Editing a nanobody against Prp31

The target is the Nop domain of the U4/U6 small nuclear ribonucleoprotein Prp31 from Xenopus laevis.

Target sequence: IAPNLSIIVGASTAAKIMGIAGGLTNLSKMPACNVMLLGAQRKTLTGFSSTSVLPHTGYIYHSEIVQSLPSDLHRKAARLVSAKCTLASRVDSFHENPEGKIGYDLKEEIERKFDKWQE

Starting nanobody, numbered sequentially like the target: EVQLVESGGGVVQPGGSLRLSCAASGFTGSPDYMYWYRQAAGIERELIASILKNDYIGYVDSVKGRFTISRDNSENTMYLQMNSLRAEDTGLYYCAKYVESDDDDDLYPDYNLYWGQGTLVTVSS

The two are predicted to dock like this:
């Protein structure tokens, strides 16, 4: 139901971040740094987590589009992808662009930057 | 110093029109992603219109057909033409700009949604 967001991060990740944000409208209001943290462990100081997750790693960090890069670029990629997800969620919240044209444009921008980083 | 300044708010009767302006200054790039939000008393700020890179435009259903967003890149200014105003349109109208970090990746995680101070629109008889 969020075609532009789903094009960028895949339907699974899109569903997860919309779910934890409380819906697409709430997601559309978030700054990118908050979107990046959706799904991250919040209790790293009170004890070890039952999962061995890195700080500031949420659903987007673990998405296929981010994980396809070398690990030293994962945080940088998560920031970029989160920014594009914020933009896509605003488009999707208007229920416009159901073909996902803007999502493909945003994904192409992401991939172009990924290529630049690996030159 | 980056700044967004809204203007054009005022008091109008139901059915009337207003044109809001948002002048952007201090930004190094073009006005790629700009938005209008509004906030009624006691309610959270809501996104009502956007104009994106490549001039894709979106509106929330409650304003479609009544409001028109536009921009003038040479003036670095965005506009919201509001027609057929209703009492429920009363509120503080904010301009927002999302600045994409082109290649500066280090200290700057917000990919910045900048806000103006708001301009008040009152629709009452």
């Amino acid at each position: 139901i969020a075609p532009n967001l789903s094009i960028i991060v895949g339907a699974s990740t899109a569903a997860k971040i919309m779910g934890i944000a409380g819906g697409l409208t709430n997601l559309s209001k978030m700054p990118a740094c908050n979107v990046m943290l959706l799904g991250a462990q919040r209790k790293t100081l009170t004890g070890f987590s039952s999962t061995s997750v890195l700080p500031h790693t949420g659903y987007i960090y673990h998405s296929e589009i981010v994980q396809s890069l070398p690990s030293d670029l994962h945080r940088k990629a998560a920031r970029l992808v989160s920014a594009k997800c914020t933009l896509a969620s605003r488009v999707d919240s208007f229920h416009e662009n159901p073909e996902g044209k803007i999502g493909y444009d945003l994904k192409e921008e992401i991939e172009r930057k990924f290529d630049k980083w690996q030159e | 110093e980056v700044q967004l300044v809204e203007s054009g708010g005022g008091v109008v009767q139901p059915g009337g029109s207003l044109r809001l302006s948002c002048a952007a200054s201090g930004f190094t790039g073009s006005p790629d992603y700009m938005y209008w939000y509004r906030q009624a008393a006691g309610i959270e700020r809501e996104l009502i219109a956007s104009i994106l890179k490549n001039d894709y435009i979106g509106y929330v259903d409650s304003v479609k057909g009544r409001f028109t967003i536009s921009r003038d890149n040479s003036e670095n200014t965005m506009y919201l033409q509001m027609n057929s105003l209703r009492a429920e349109d009363t509120g503080l109208y904010y301009c927002a700009k999302y600045v994409e970090s082109d290649d500066d990746d280090d200290l700057y995680p917000d990919y910045n949604l900048y806000w103006g101070q708001g301009t008040l629109v009152t629709v009452s008889s």

All structures and binding effects here are computed rather than measured, and may be mistaken.

Step 1 makes Y33L/Y111F in the binder's CDR1 and CDR3. The starting design cannot be placed reliably on the target, so neither tyrosine has known contacts. Predicted affinity is lower. The variant cannot be placed either, leaving no structural explanation, and the edits are dropped.

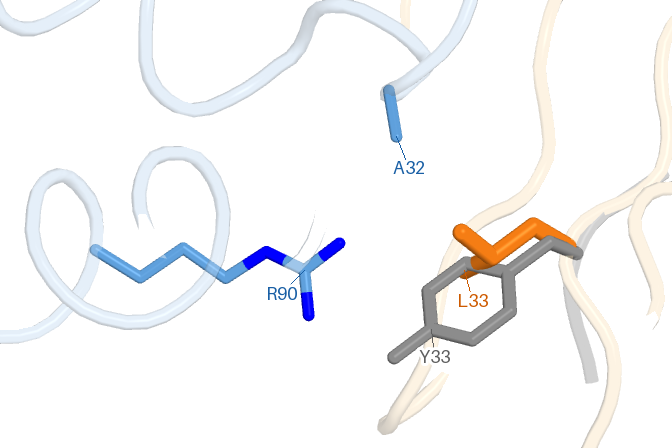
Y33L is overlaid near target A32 and R90, with the old side chain gray, the new one orange and target residues blue. Here and below, any dashes link polar atoms that lie close in one sampled model; only those that persist from model to model count as bonds in the text.

Step 2 applies G29Y/I57T/G58N/P109Q to the starting design, again with no known contacts to go on. Computed binding goes up sharply, and this becomes the best design so far. The binder now has a defined position: its N58 rests against target F94 and hydrogen-bonds to target E96. Binder T57 and Q109 graze target E96 and R79, respectively, while Y29 finds no lasting partner. A polar side chain in place of glycine 58 plausibly anchors CDR2, but the four edits share the credit.

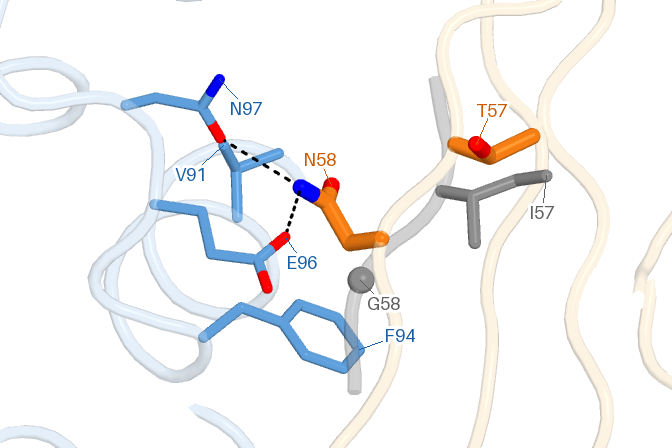
G58N and I57T are shown with target V91, F94, E96 and N97.

Step 3 makes Y108N/L113D in CDR3, where Y108 brushes target R79 and L113 lies against target R90. The variant is predicted to bind more tightly, and both edits are kept. N108 has no stable contact, but D113 forms a salt bridge with R90. Elsewhere, binder Y59 and Y98 gain hydrogen bonds to target E96 and A83, while binder E100 loses a salt bridge to target K113. Pairing the arginine with an acid is a likely benefit, though that edit is not tested alone.

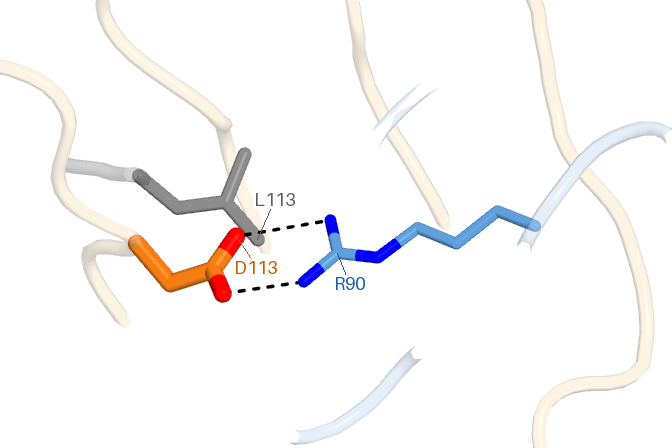
L113D is shown with target R90.

Step 4 tries Y35I/K53N/N58I/E100L. Binder Y35 and N58 lie against target R90 and F94, while binder K53 and E100 form salt bridges with target E109 and K84. The result scores far below the best design so far and is discarded. No dependable complex emerges, perhaps because two charge pairs and an aromatic contact are removed together.

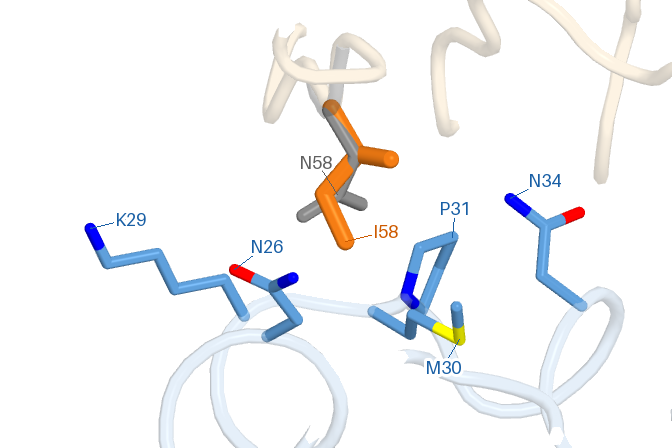
N58I is overlaid near target N26, K29, M30, P31 and N34.

Step 5 makes Y33S/Y98F. Both tyrosines touch target L87, and Y98 also meets target T86 and hydrogen-bonds to the backbone of A83. Predicted affinity is slightly higher, and the pair is carried forward. S33 only skims L87, while F98 sits against target A32, A83 and L87. Binder Y37 gains a hydrogen bond to the backbone of target S28, and binder L52 reaches target V91. The nonpolar patch around F98 may suit a plain ring well enough to offset the lost hydroxyl.

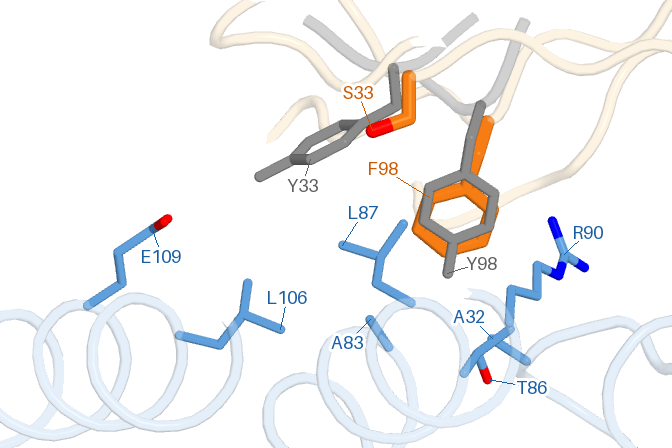
Y98F and Y33S are shown with target residues including A32, A83, T86 and L87.

Step 6 introduces Y56H/D104S/Y111W/D113Y. Binder Y56 touches target I102, and Y111 covers target R79, L80 and A83. The two aspartates form salt bridges with target K116 and R90. Computed binding goes down steeply, and the edits are dropped. The binder's placement becomes uncertain; losing both salt bridges while adding bulk to CDR3 is a plausible cause.

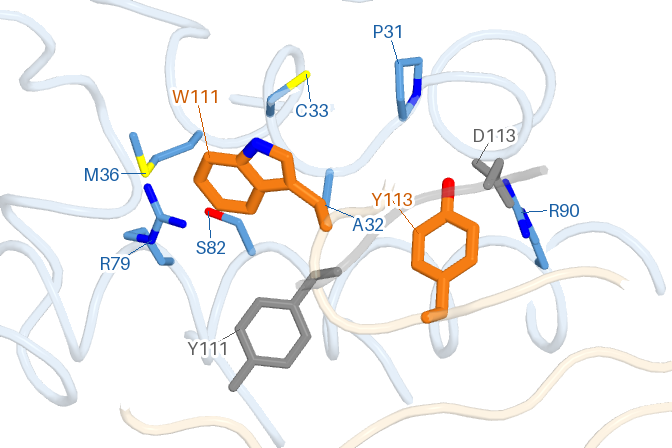
Y111W and D113Y are shown with target residues including A32, M36, R79 and R90.

Step 7 tests Y56M/T57M/Q109I/Y111L. In CDR2, Y56 meets target I102 and T57 grazes E96. In CDR3, Q109 hydrogen-bonds to target R79, and Y111 covers R79, L80 and A83. Predicted affinity is about the same, so the best design so far stands. M56 contacts target V91, N97 and I102, M57 still grazes E96, and I109 bonds to R79 through its backbone. L111 nestles against target A32, C33, M36 and R79, with backbone hydrogen bonds to the first two. These new contacts appear to compensate for the lost rings.

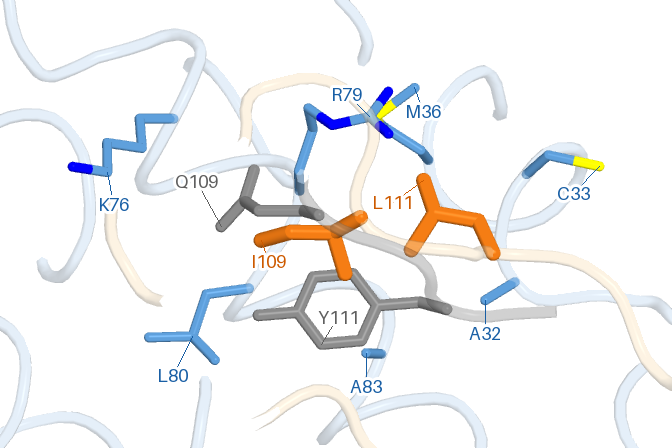
Y111L and Q109I are shown with target residues including A32, C33, M36 and R79.

Step 8 makes M34E/N108Y at two binder positions with no persistent target contact. The variant scores about level with the best design so far and is not kept. Neither new side chain engages the target, which probably explains the lack of effect despite some shifted contacts elsewhere.

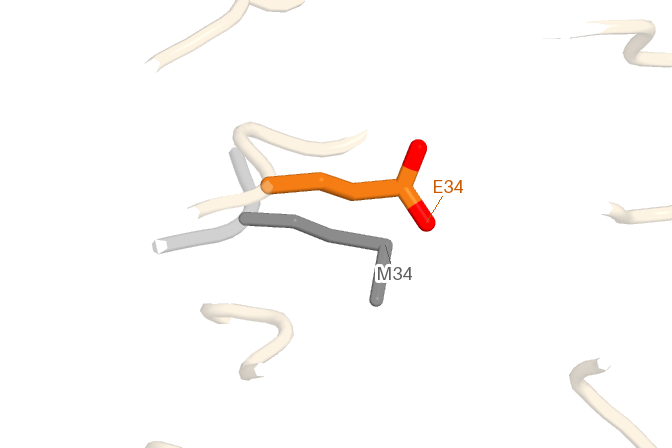
M34E is shown, with no target residue near enough to draw.

Step 9 brings N54F/Y56V to CDR2, where N54 lightly touches target I102 and Y56 rests against it. This design is predicted to bind much more weakly and is set aside. Neither replacement holds a target contact, and binder Y37 and R45 lose hydrogen bonds to target S28 and K29. Valine may be too short to reach I102 as tyrosine and methionine do, although F54 could also be responsible.

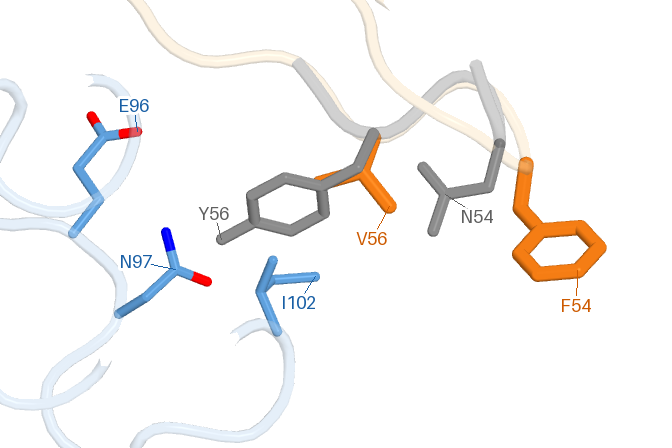
Y56V and N54F are shown with target E96, N97 and I102.

Step 10 combines S50L/N58L/D104E/D113Y. Binder S50 and N58 both touch target F94, and N58 also bonds to E96. Binder D104 and D113 pair with target K116 and R90. Predicted affinity is far lower, and nothing is retained. With no reliable complex to inspect, the suspects are crowding at F94 and the loss of polar partners for E96 and R90.

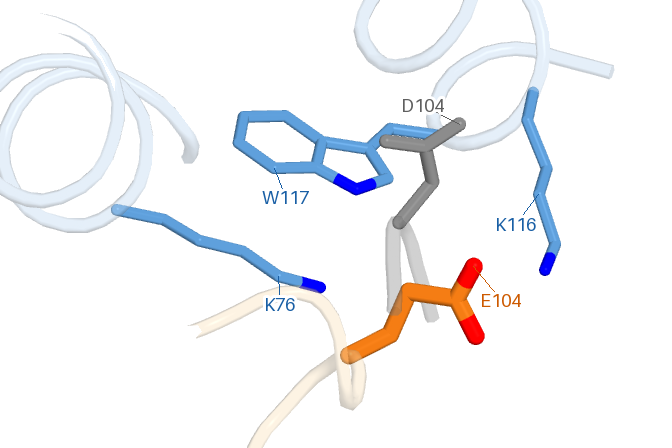
D104E is overlaid near target K76, K116 and W117.

Step 11 makes Q109W/D113Q, changing the binder residues that hydrogen-bond to target R79 and form a salt bridge with target R90. Computed binding goes down a long way, so both edits are dropped. The binder no longer settles in a clear position. Neutralizing D113 may contribute, but an earlier design docked with leucine there, so the bulky tryptophan may matter too.

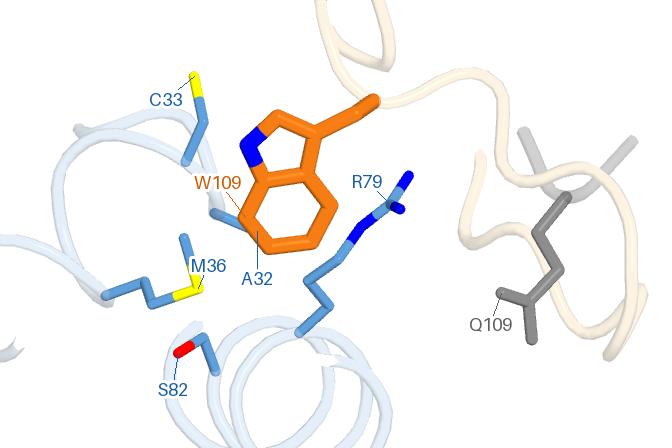
Q109W is overlaid near target A32, C33, M36, R79 and S82.

Step 12 tries S50D/Q109Y, where the serine adjoins target F94 and the glutamine bonds to target R79. The pair scores far below the best design so far and is rejected. Its contacts cannot be assigned reliably. Burying a charge beside F94 could be costly, as could a large ring at position 109, where isoleucine was tolerated.

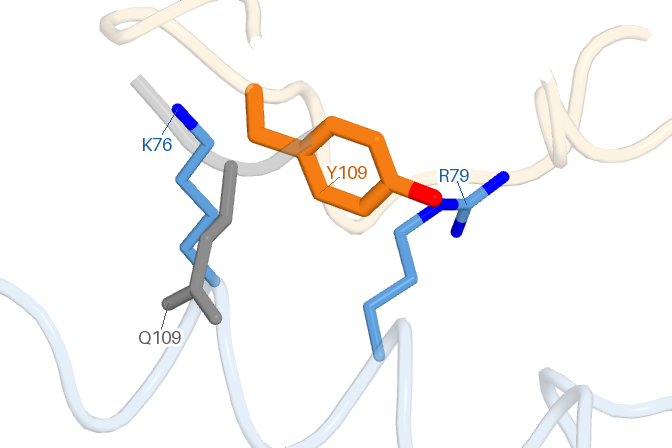
Q109Y is overlaid near target K76 and R79.

Step 13 makes Y35E/F98W. Binder Y35 lies along target R90, and F98 occupies the patch of target A32, A83 and L87. The variant is predicted to bind far more weakly and is not kept. It has no trustworthy docked structure. Tryptophan may overfill the patch, and glutamate, though opposite in charge to R90, lacks tyrosine's flat packing surface.

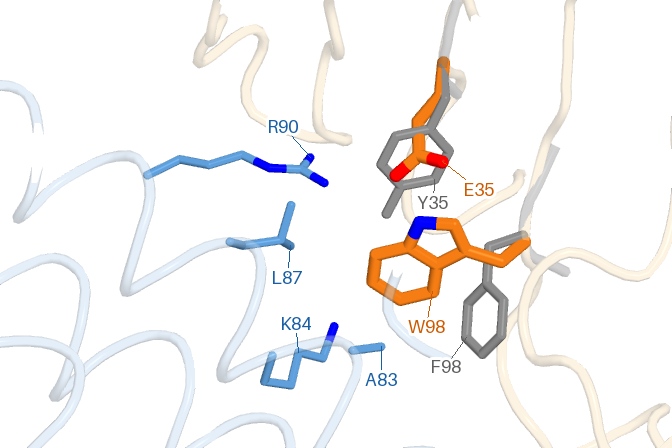
F98W and Y35E are overlaid near target A83, K84, L87 and R90.

Step 14 tests N58W/Y111V. Binder N58 engages target F94 and E96, while Y111 spans target R79, L80 and A83. Predicted affinity is much lower, and the edits are discarded. The binding geometry is again unresolved. Every variant replacing N58 has fared poorly, suggesting that a small polar residue fits there, though each carried other edits.

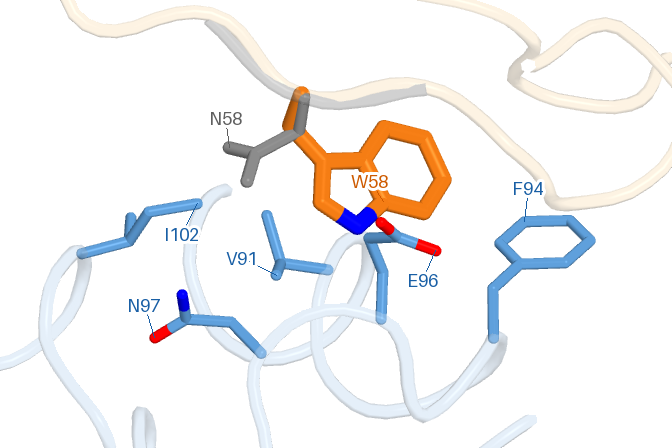
N58W is overlaid near target V91, F94, E96, N97 and I102.

Step 15 makes S30T/L52S. Binder S30 has no regular partner, whereas L52 touches target V91 and I102. Computed binding is essentially unchanged, and the best design so far stays. Neither new residue holds a contact, so the leucine's packing seems dispensable, or is offset by new contacts from binder D102 and D106 to target K113 and K76.

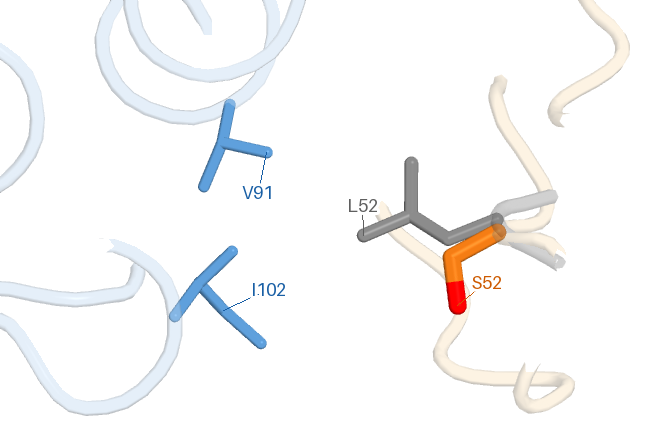
L52S is shown with target V91 and I102.

Step 16 tries L52S/D110R, replacing the same leucine beside target V91 and I102 along with a CDR3 aspartate that has no stable contact. The variant scores about even with the best design so far and is not adopted. Neither S52 nor R110 engages the target. Binder Y56 and N58 gain hydrogen bonds to target K101 and N97, while framework bonds to target S28 and K29 disappear. Position 52 again looks tolerant.

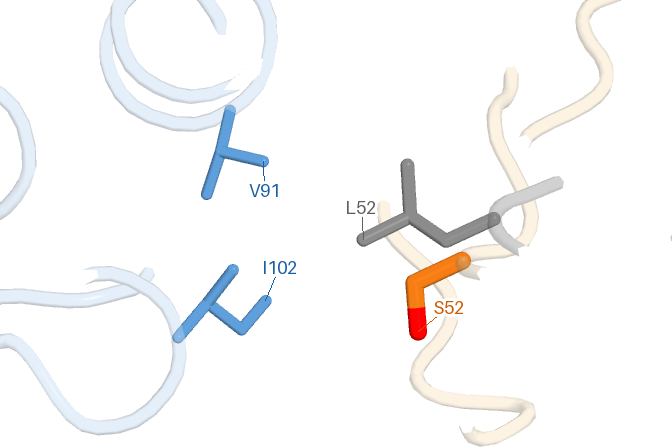
L52S is shown beside target V91 and I102.

The best design overall comes from step 5. It carries G29Y/Y33S/I57T/G58N/Y98F/Y108N/P109Q/L113D, and its predicted affinity is far higher than that of the start.

Final sequence: EVQLVESGGGVVQPGGSLRLSCAASGFTYSPDSMYWYRQAAGIERELIASILKNDYTNYVDSVKGRFTISRDNSENTMYLQMNSLRAEDTGLYYCAKFVESDDDDDLNQDYNDYWGQGTLVTVSS

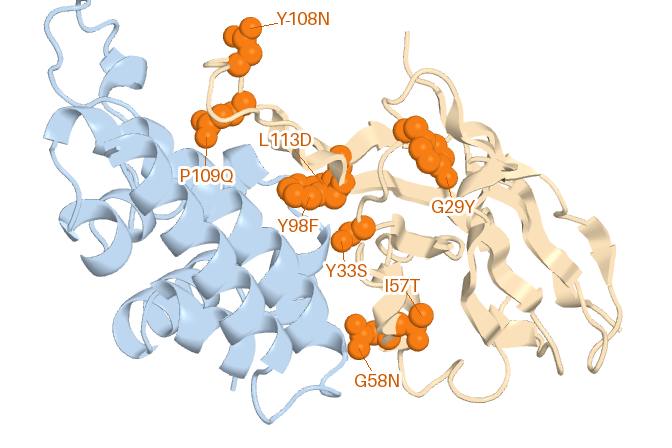
The final complex is shown with the target pale blue, the binder pale orange and side chains that differ from the start as orange spheres.

Against this target, the predictions favor a binder that combines close packing with complementary charges. They favor a small polar N58 at target F94 and E96, a small neutral residue at binder position 50, Y35 against target R90, and F98 on target A32, A83 and L87. Acids at binder positions 100, 102, 104 and 113 meet target K84, K113, K116 and R90, while binder K53 pairs with target E109. The framework contributes too, with L47 and V60 on target F94, and E44 and K64 paired with target K29 and E96.

Binder positions 56 and 111 appear to need sizeable packing side chains, either tyrosine or, respectively, methionine and leucine. Positions 30, 34, 52, 108 and 110 seem more forgiving. The predictions disfavor designs that remove salt bridges, put hydrophobic residues at 58 or aromatic rings at 109, enlarge 50 or 98, or shorten 56 or 111 to valine. Because the edits always came in groups, each of these preferences remains an inference.